Designing a minibinder for a Caudoviricetes helix-turn-helix protein

A lone histidine marks one end of the binding site on this target, a helix-turn-helix DNA binding domain protein from unclassified Caudoviricetes. The site continues along a helix, around a loop and onto a second helix.

Target sequence: MRKTSCATTIEGMSYTRTTADLFDLDLARERMDAAYQAKGLAARAVAHSTNVLRSKKEELRAIEGLGLPDDVVEAVRDKVRASRDILAQRRASFRRADARLRRAEAYYLRLESAQLNRAA

Starting binder, 90 residues: MEDVDEEIKKKIKELVEAKKENGDKNSKEAFEILEELYEMFKKSENPTEAARDIILFIHYYFDEDDDELNEAASRFMKRLVKAYRKKKKK

Here is the predicted structure of the unmutated complex.
């Protein structure tokens, strides 16, 4: 278990306010960094699902002209539909991750601005 | 009387049952399965039925979220379509 000491007060000097301000900014920045990484993962998932959907559409087109039984053609059509649904889900997750990042960024900037105004 | 086309069906049934028990296979096992199915397909006397069986199996068996497996399945499908066209031209 780690214990974090934020400040030590020595003879009336208040390093506590400065240390607490820096800790708050570091925490906000860590939240922002985590949200950025989460958005990156979601973006890669969207890119991957986009490629899978394209691949399944190409496979469907390749087999539609071969005279194969309707059940296999329909199964491949079902795969295209499932891939499209997965892509839609991942796009929604990306939009949520992006929104979370924007909120974290806005919070960091508000906190930073408030601290600078107090120091001035 | 067994023939290559019935052997394809038996092999697919075995692989489906093994996946249900043991989960997904690694990339090397997946490549070996695909090559085995391709060699059996080349010997098939009923390419339409064999292609149907193999295509259905591929879309059931390979995990689309594994990039390496998805690429292997996609490349295999292209090979299979080419081989099917050759058989139908004869």
């Amino acid at each position: 278990m780690r214990k974090t000491s934020c400040a030590t007060t020595i003879e009336g000097m208040s390093y506590t306010r400065t240390t607490a301000d820096l800790f708050d900014l570091d925490l906000a920045r860590e939240r922002m960094d985590a949200a950025y990484q989460a958005k990156g993962l979601a973006a890669r998932a969207v890119a991957h699902s986009t490629n899978v959907l394209r691949s399944k559409k190409e496979e469907l087109r390749a087999i539609e002209g071969l005279g194969l039984p309707d059940d296999v053609v329909e199964a491949v059509r079902d795969k295209v539909r499932a891939s499209r649904d997965i892509l839609a889900q991942r796009r929604a997750s990306f939009r949520r991750a992006d929104a979370r990042l924007r909120r974290a960024e806005a919070y960091y900037l508000r906190l930073e601005s408030a601290q600078l105004n107090r120091a001035a | 009387m067994e023939d290559v086309d019935e052997e394809i069906k038996k092999k697919i049934k075995e692989l489906v049952e093994a996946k249900k028990e043991n989960g997904d296979k690694n990339s090397k096992e997946a490549f070996e399965i695909l090559e085995e199915l391709y060699e059996m397909f080349k010997k098939s006397e009923n390419p339409t039925e064999a292609a149907r069986d193999i295509i259905l199996f591929i879309h059931y068996y390979f995990d689309e979220d594994d990039d390496e497996l998805n690429e292997a399945a996609s490349r295999f499908m292209k090979r299979l379509v080419k081989a099917y066209r050759k058989k139908k031209k004869k």

Every structure and outcome here is computed rather than measured. The binder meets the target with helices 3 and 4 and their connecting loop. Each step makes mutations in the baseline, the best binder so far.

1. Binder H59 contacts target K56, E59 and K79, while S74 grazes target S55 and E59, and R85 rests on target L66. Would H59V/S74T/R85K beat the baseline in predicted binding? Most likely, yes, and it becomes the baseline. V59 packs against target A75, T74 hydrogen-bonds to E59, and K85 stays on L66. Threonine may anchor helix 4 better, though no mutation is tested alone.

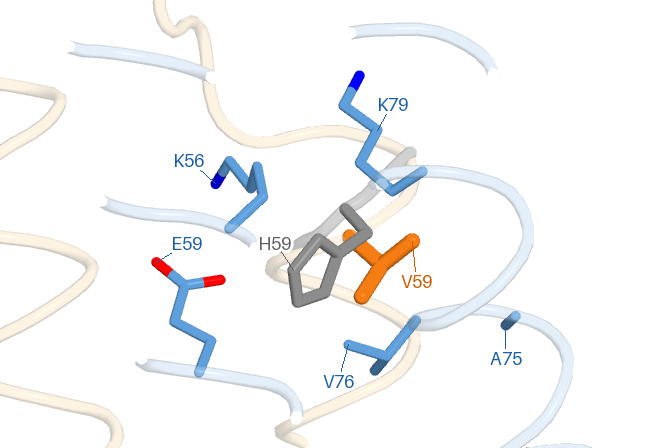
H59V near target K56, E59, A75 and K79, with the old side chain gray, the new one orange and target residues blue. Here and below, any dashes link polar atoms that lie close in one sampled model; the text counts only contacts that most of the models share.

2. Binder D65 and A73 only brush target H48 and E59, respectively. Is D65T/A73R predicted to bind better, worse or the same? About the same, so the baseline stays. R73 gains a salt bridge to E59, but the like charge of nearby target K56 may cancel the benefit.

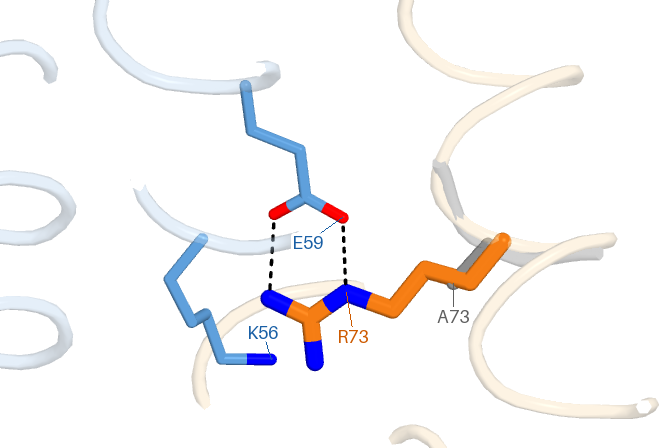
A73R with target K56 and E59.

3. On binder helix 4, K78 forms a salt bridge with target E58, and Y84 lies against target L66 and L68. Does K78F/Y84F leave predicted affinity unchanged? No, it increases, and this variant becomes the baseline. F78 packs against target E58 and A62, F84 keeps both leucines, and binder N70 and T74 gain hydrogen bonds to target N51 and S55. Phenylalanine plausibly suits this largely nonpolar stretch.

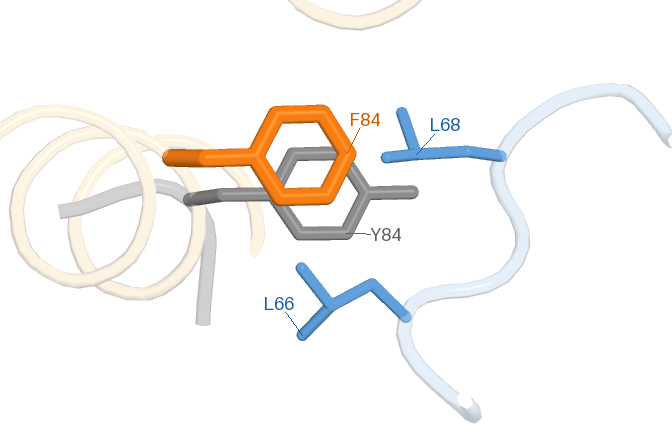
Y84F with target L66 and L68.

4. Binder D67 hydrogen-bonds to target H48 and N51, while V81 and F84 together cover target A62, L66 and L68. Is it true that D67Y/V81L/F84N would impair recognition? Yes, severely, by prediction. No reliable binding arrangement emerges, so lost hydrogen bonds and poorer leucine packing are only possible causes.

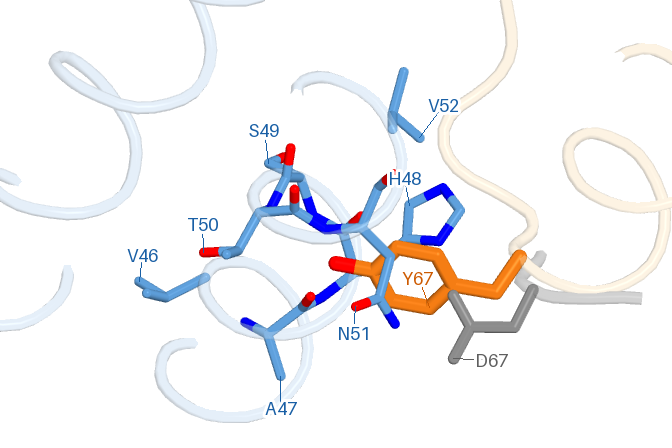
D67Y, overlaid on the earlier design's pose, near target H48 and N51.

5. Binder T48 rests on target P69, and F78 on target E58 and A62. If built, would T48K/F78W beat the baseline? Probably not; it is predicted to fall far short. K48 hydrogen-bonds to the backbone of target G67, W78 keeps only A62, and the bonds to target N51 disappear. The larger side chains may shift the binder.

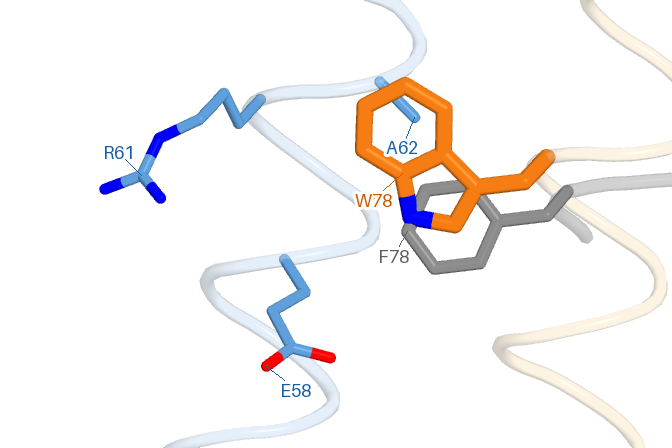
F78W with target E58, R61 and A62.

6. Binder R52 pairs with target D71 and touches P69 and V72; N70 hydrogen-bonds to target N51 and S55; F78 covers target E58 and A62. How does R52M/N70Y/F78K compare with the baseline in predicted binding? It is far worse. Its placement is too uncertain to read contacts, but the mutations may remove charge pairing, hydrogen bonding and packing together.

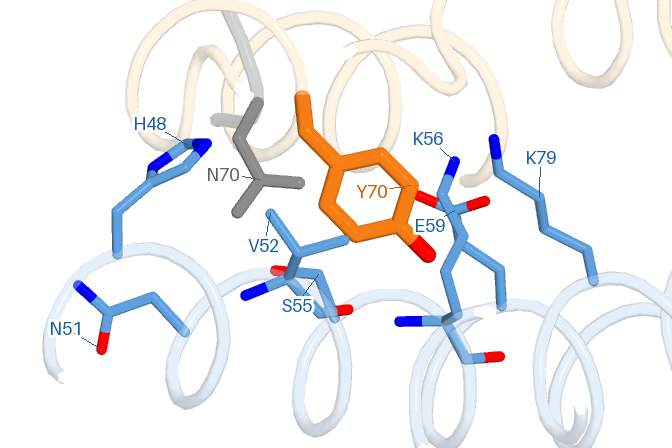
N70Y, overlaid on the earlier design's pose, near target N51, V52 and S55.

7. Binder V59 touches target A75 and V76. In the binder's loop, E64 forms salt bridges with target K56 and K79, and D65 grazes target H48. Does V59A/E64D/D65N leave predicted affinity intact? Yes, roughly, and the baseline stays. A59 keeps A75, D64 keeps K79, and N65 still grazes H48. A new hydrogen bond from binder Y60 to target D78 may offset the lost contacts.

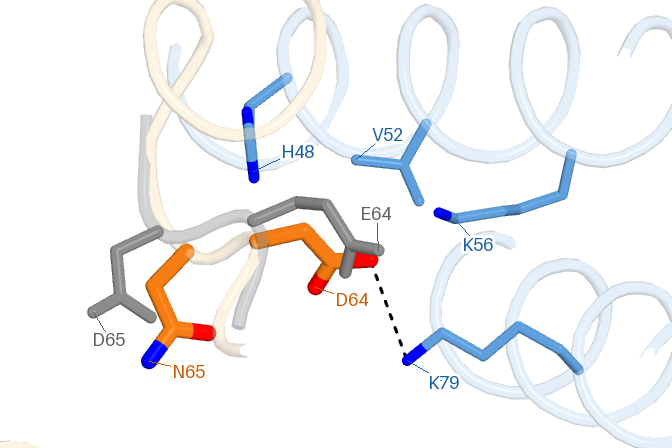
E64D and D65N with target H48, K56 and K79.

8. Binder D67 and N70 hydrogen-bond along target H48, N51 and S55, and F84 meets target L66 and L68. Would D67E/N70Y/F84Y impair recognition? Yes, the predicted loss is large. E67 and Y70 pack against the target without those bonds, and binder T74 loses its bond to S55. Y84 regains an earlier bond to the L66 backbone, apparently too little to make up for the disrupted polar contacts.

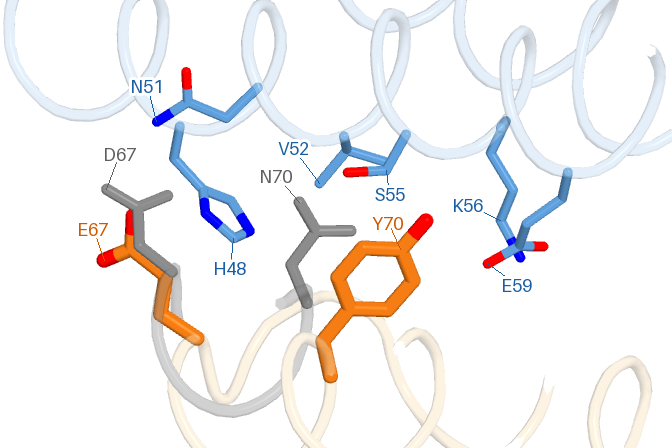
N70Y and D67E with target H48, N51, V52 and S55.

9. Binder Y60 touches target A75, E64 pairs with target K56 and K79, and A73 skims target E59. Would Y60F/E64V/A73E outdo the baseline? Probably not; predicted binding is far worse, with no dependable pose. Valine cannot form salt bridges and E73 might repel target E59, but neither explanation can be checked against contacts.

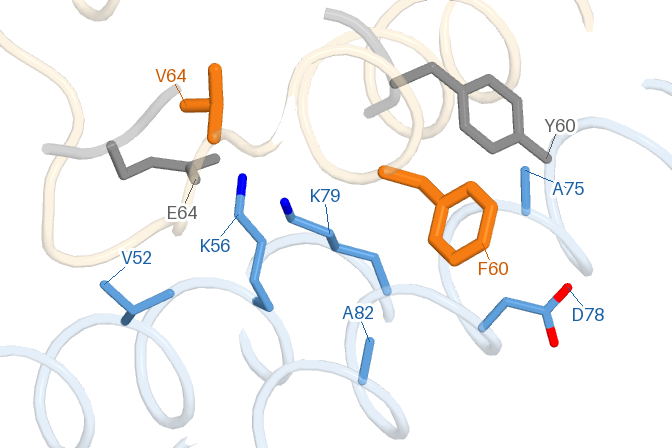
E64V and Y60F, overlaid on the earlier design's pose, near target K56, A75 and K79.

10. On binder helix 3, R52 and I55 both touch target V72, and R52 also reaches target P69 and D71. Is R52K/I55V expected to bind better, worse or the same? Far worse. Both new residues keep V72, but the D71 salt bridge and packing against P69 vanish. Reach and shape seem to matter even when charge and hydrophobic character are preserved.

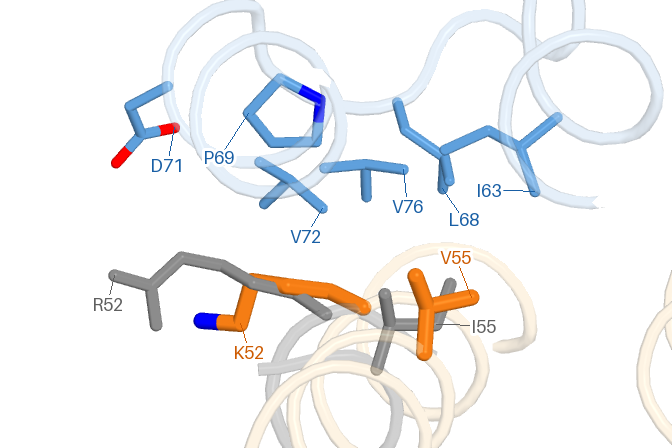
R52K and I55V with target P69, D71 and V72.

11. Binder T74 hydrogen-bonds to target S55 and E59, and V81 sits against target A62 and L66. Does T74V/V81I preserve predicted affinity? No, it drops sharply. V74 touches the same partners without hydrogen bonds, and I81 adds contact with target I63. Losing the hydroxyl is a plausible cause, though extra bulk at binder position 81 could contribute.

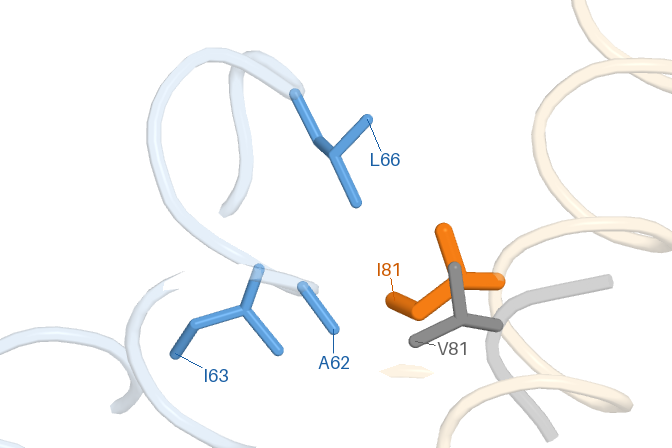
V81I with target A62, I63 and L66.

12. Binder R52 pairs with target D71, D65 brushes target H48, and K85 leans on target L66. Is it true that R52L/D65S/K85G would weaken recognition? Yes, greatly, according to the prediction, which yields no trustworthy pose. Leucine cannot supply the salt bridge, and glycine may loosen the end of helix 4.

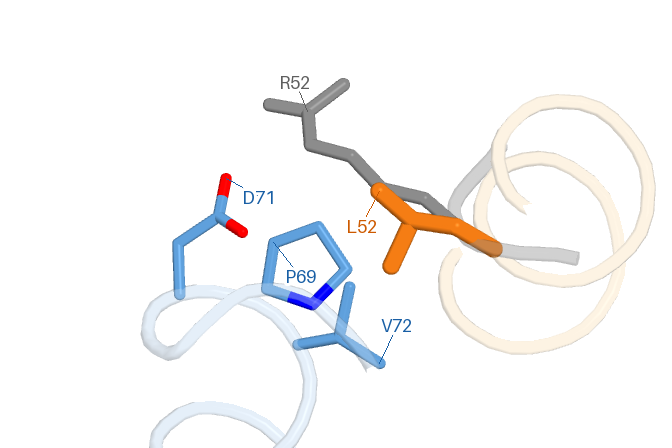
R52L, overlaid on the earlier design's pose, near target P69, D71 and V72.

13. Binder L56 packs against target V72, and E64 bridges target K56 and K79. If made, would L56P/E64D beat the baseline? Probably not; its computed binding falls short. P56 makes no lasting contact, while D64 keeps the K79 bridge. Since E64D is tolerated alongside other mutations in step 7, suspicion falls on proline, which can distort helix 3.

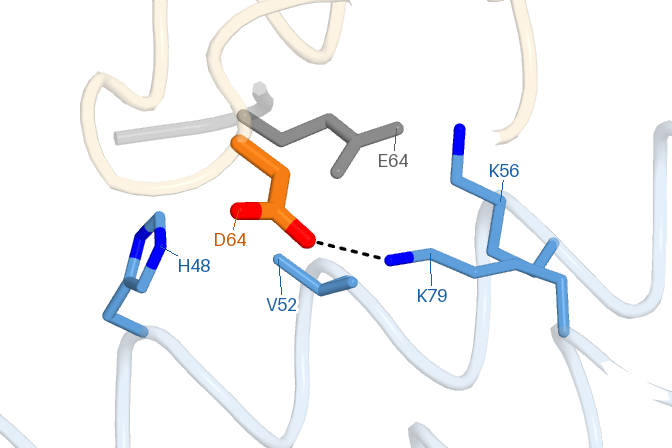
E64D with target H48, V52, K56 and K79.

14. Binder V59 and Y60 together cover target A75 and V76, and D65 grazes target H48. Is predicted binding better, worse or the same with V59D/Y60E/D65E? Worse. D59 moves to target K79 and E60 finds no stable partner, although E65 pairs with target R90. Carboxylates probably suit the nonpolar A75 and V76 patch poorly.

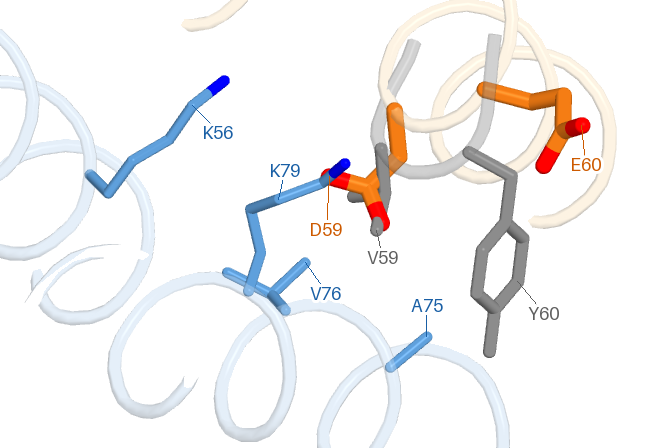
V59D and Y60E with target A75, V76 and K79.

15. Binder L56 touches target V72, and M77 lies against target E59 and I63. Does L56K/M77F leave modelled affinity intact? No, it drops. Both positions keep their partners, and the new lysine pairs with target D71, yet binder E64 loses target K56 and binder V59 loses target A75. The rigid ring or the added charge may disturb the fit nearby.

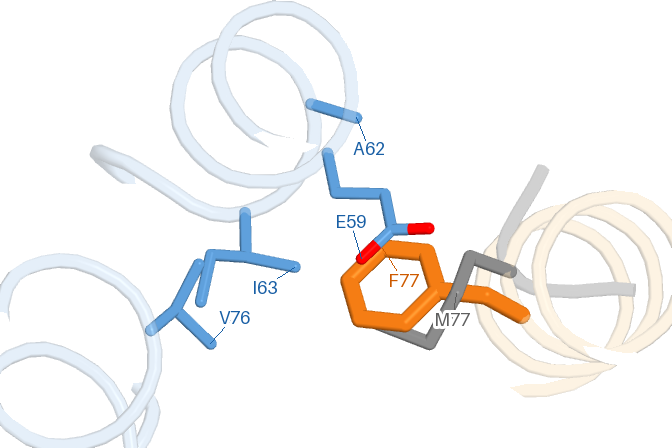
M77F with target E59, A62, I63 and V76.

16. Binder Y60 rests on target A75, and A73 scarcely reaches target E59. Would Y60L/A73P impair recognition? Yes, it is predicted to suffer. L60 has no consistent contact, P73 stays marginal, and the hydrogen bonds to target N51 are lost. Proline may distort the part of helix 4 that carries those bonds, and the lost tyrosine packing may also count.

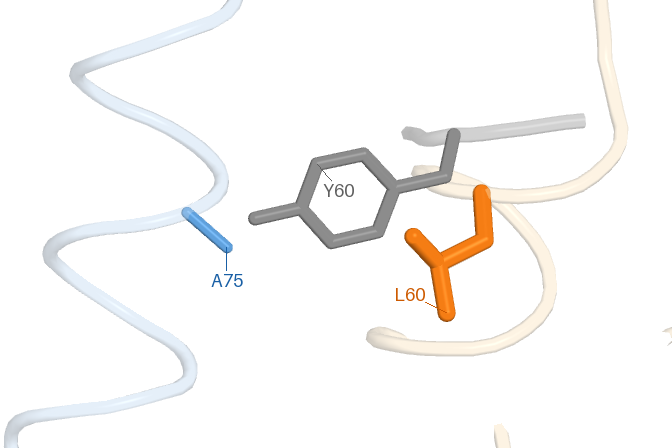
Y60L with target A75.

The best design is the baseline from step 3, which carries H59V/S74T/K78F/Y84F/R85K. It is predicted to bind far better than the start, with a confidently modelled interface.

Final sequence: MEDVDEEIKKKIKELVEAKKENGDKNSKEAFEILEELYEMFKKSENPTEAARDIILFIVYYFDEDDDELNEAATRFMFRLVKAFKKKKKK

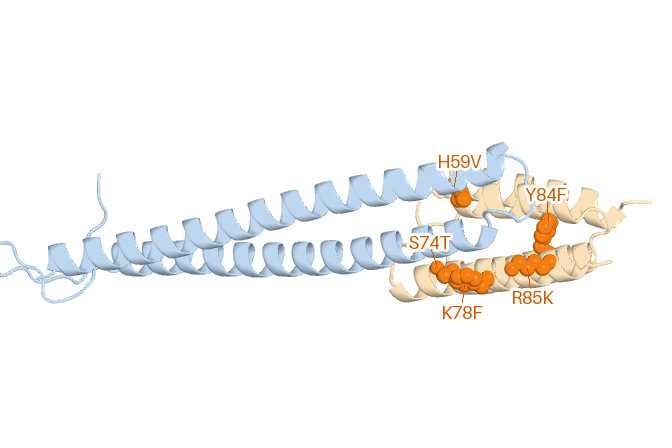
The final complex, with the target pale blue, the binder pale orange and side chains that differ from the start as orange spheres.

The predictions favor a binder helix 4 that is polar at one end and mostly nonpolar at the other. Compact D67, N70 and T74 hydrogen-bond along target H48, N51, S55 and E59. Further on, binder M77, F78, V81 and F84 cover target A62, I63, L66 and L68.

On helix 3, they favor arginine at 52 for target D71, hydrophobic I55 and L56 for target V72, and a small nonpolar residue at 59 beside Y60 for target A75. The binder's loop does best with an acid at 64 facing target K79.

Because the mutations come in groups, each preference is an inference. Taken together, the predictions argue against prolines within these helices, acids facing target A75 and V76, extra bulk at binder positions 77, 78 and 81, and trading the hydrogen bonds of helix 4 for packing alone.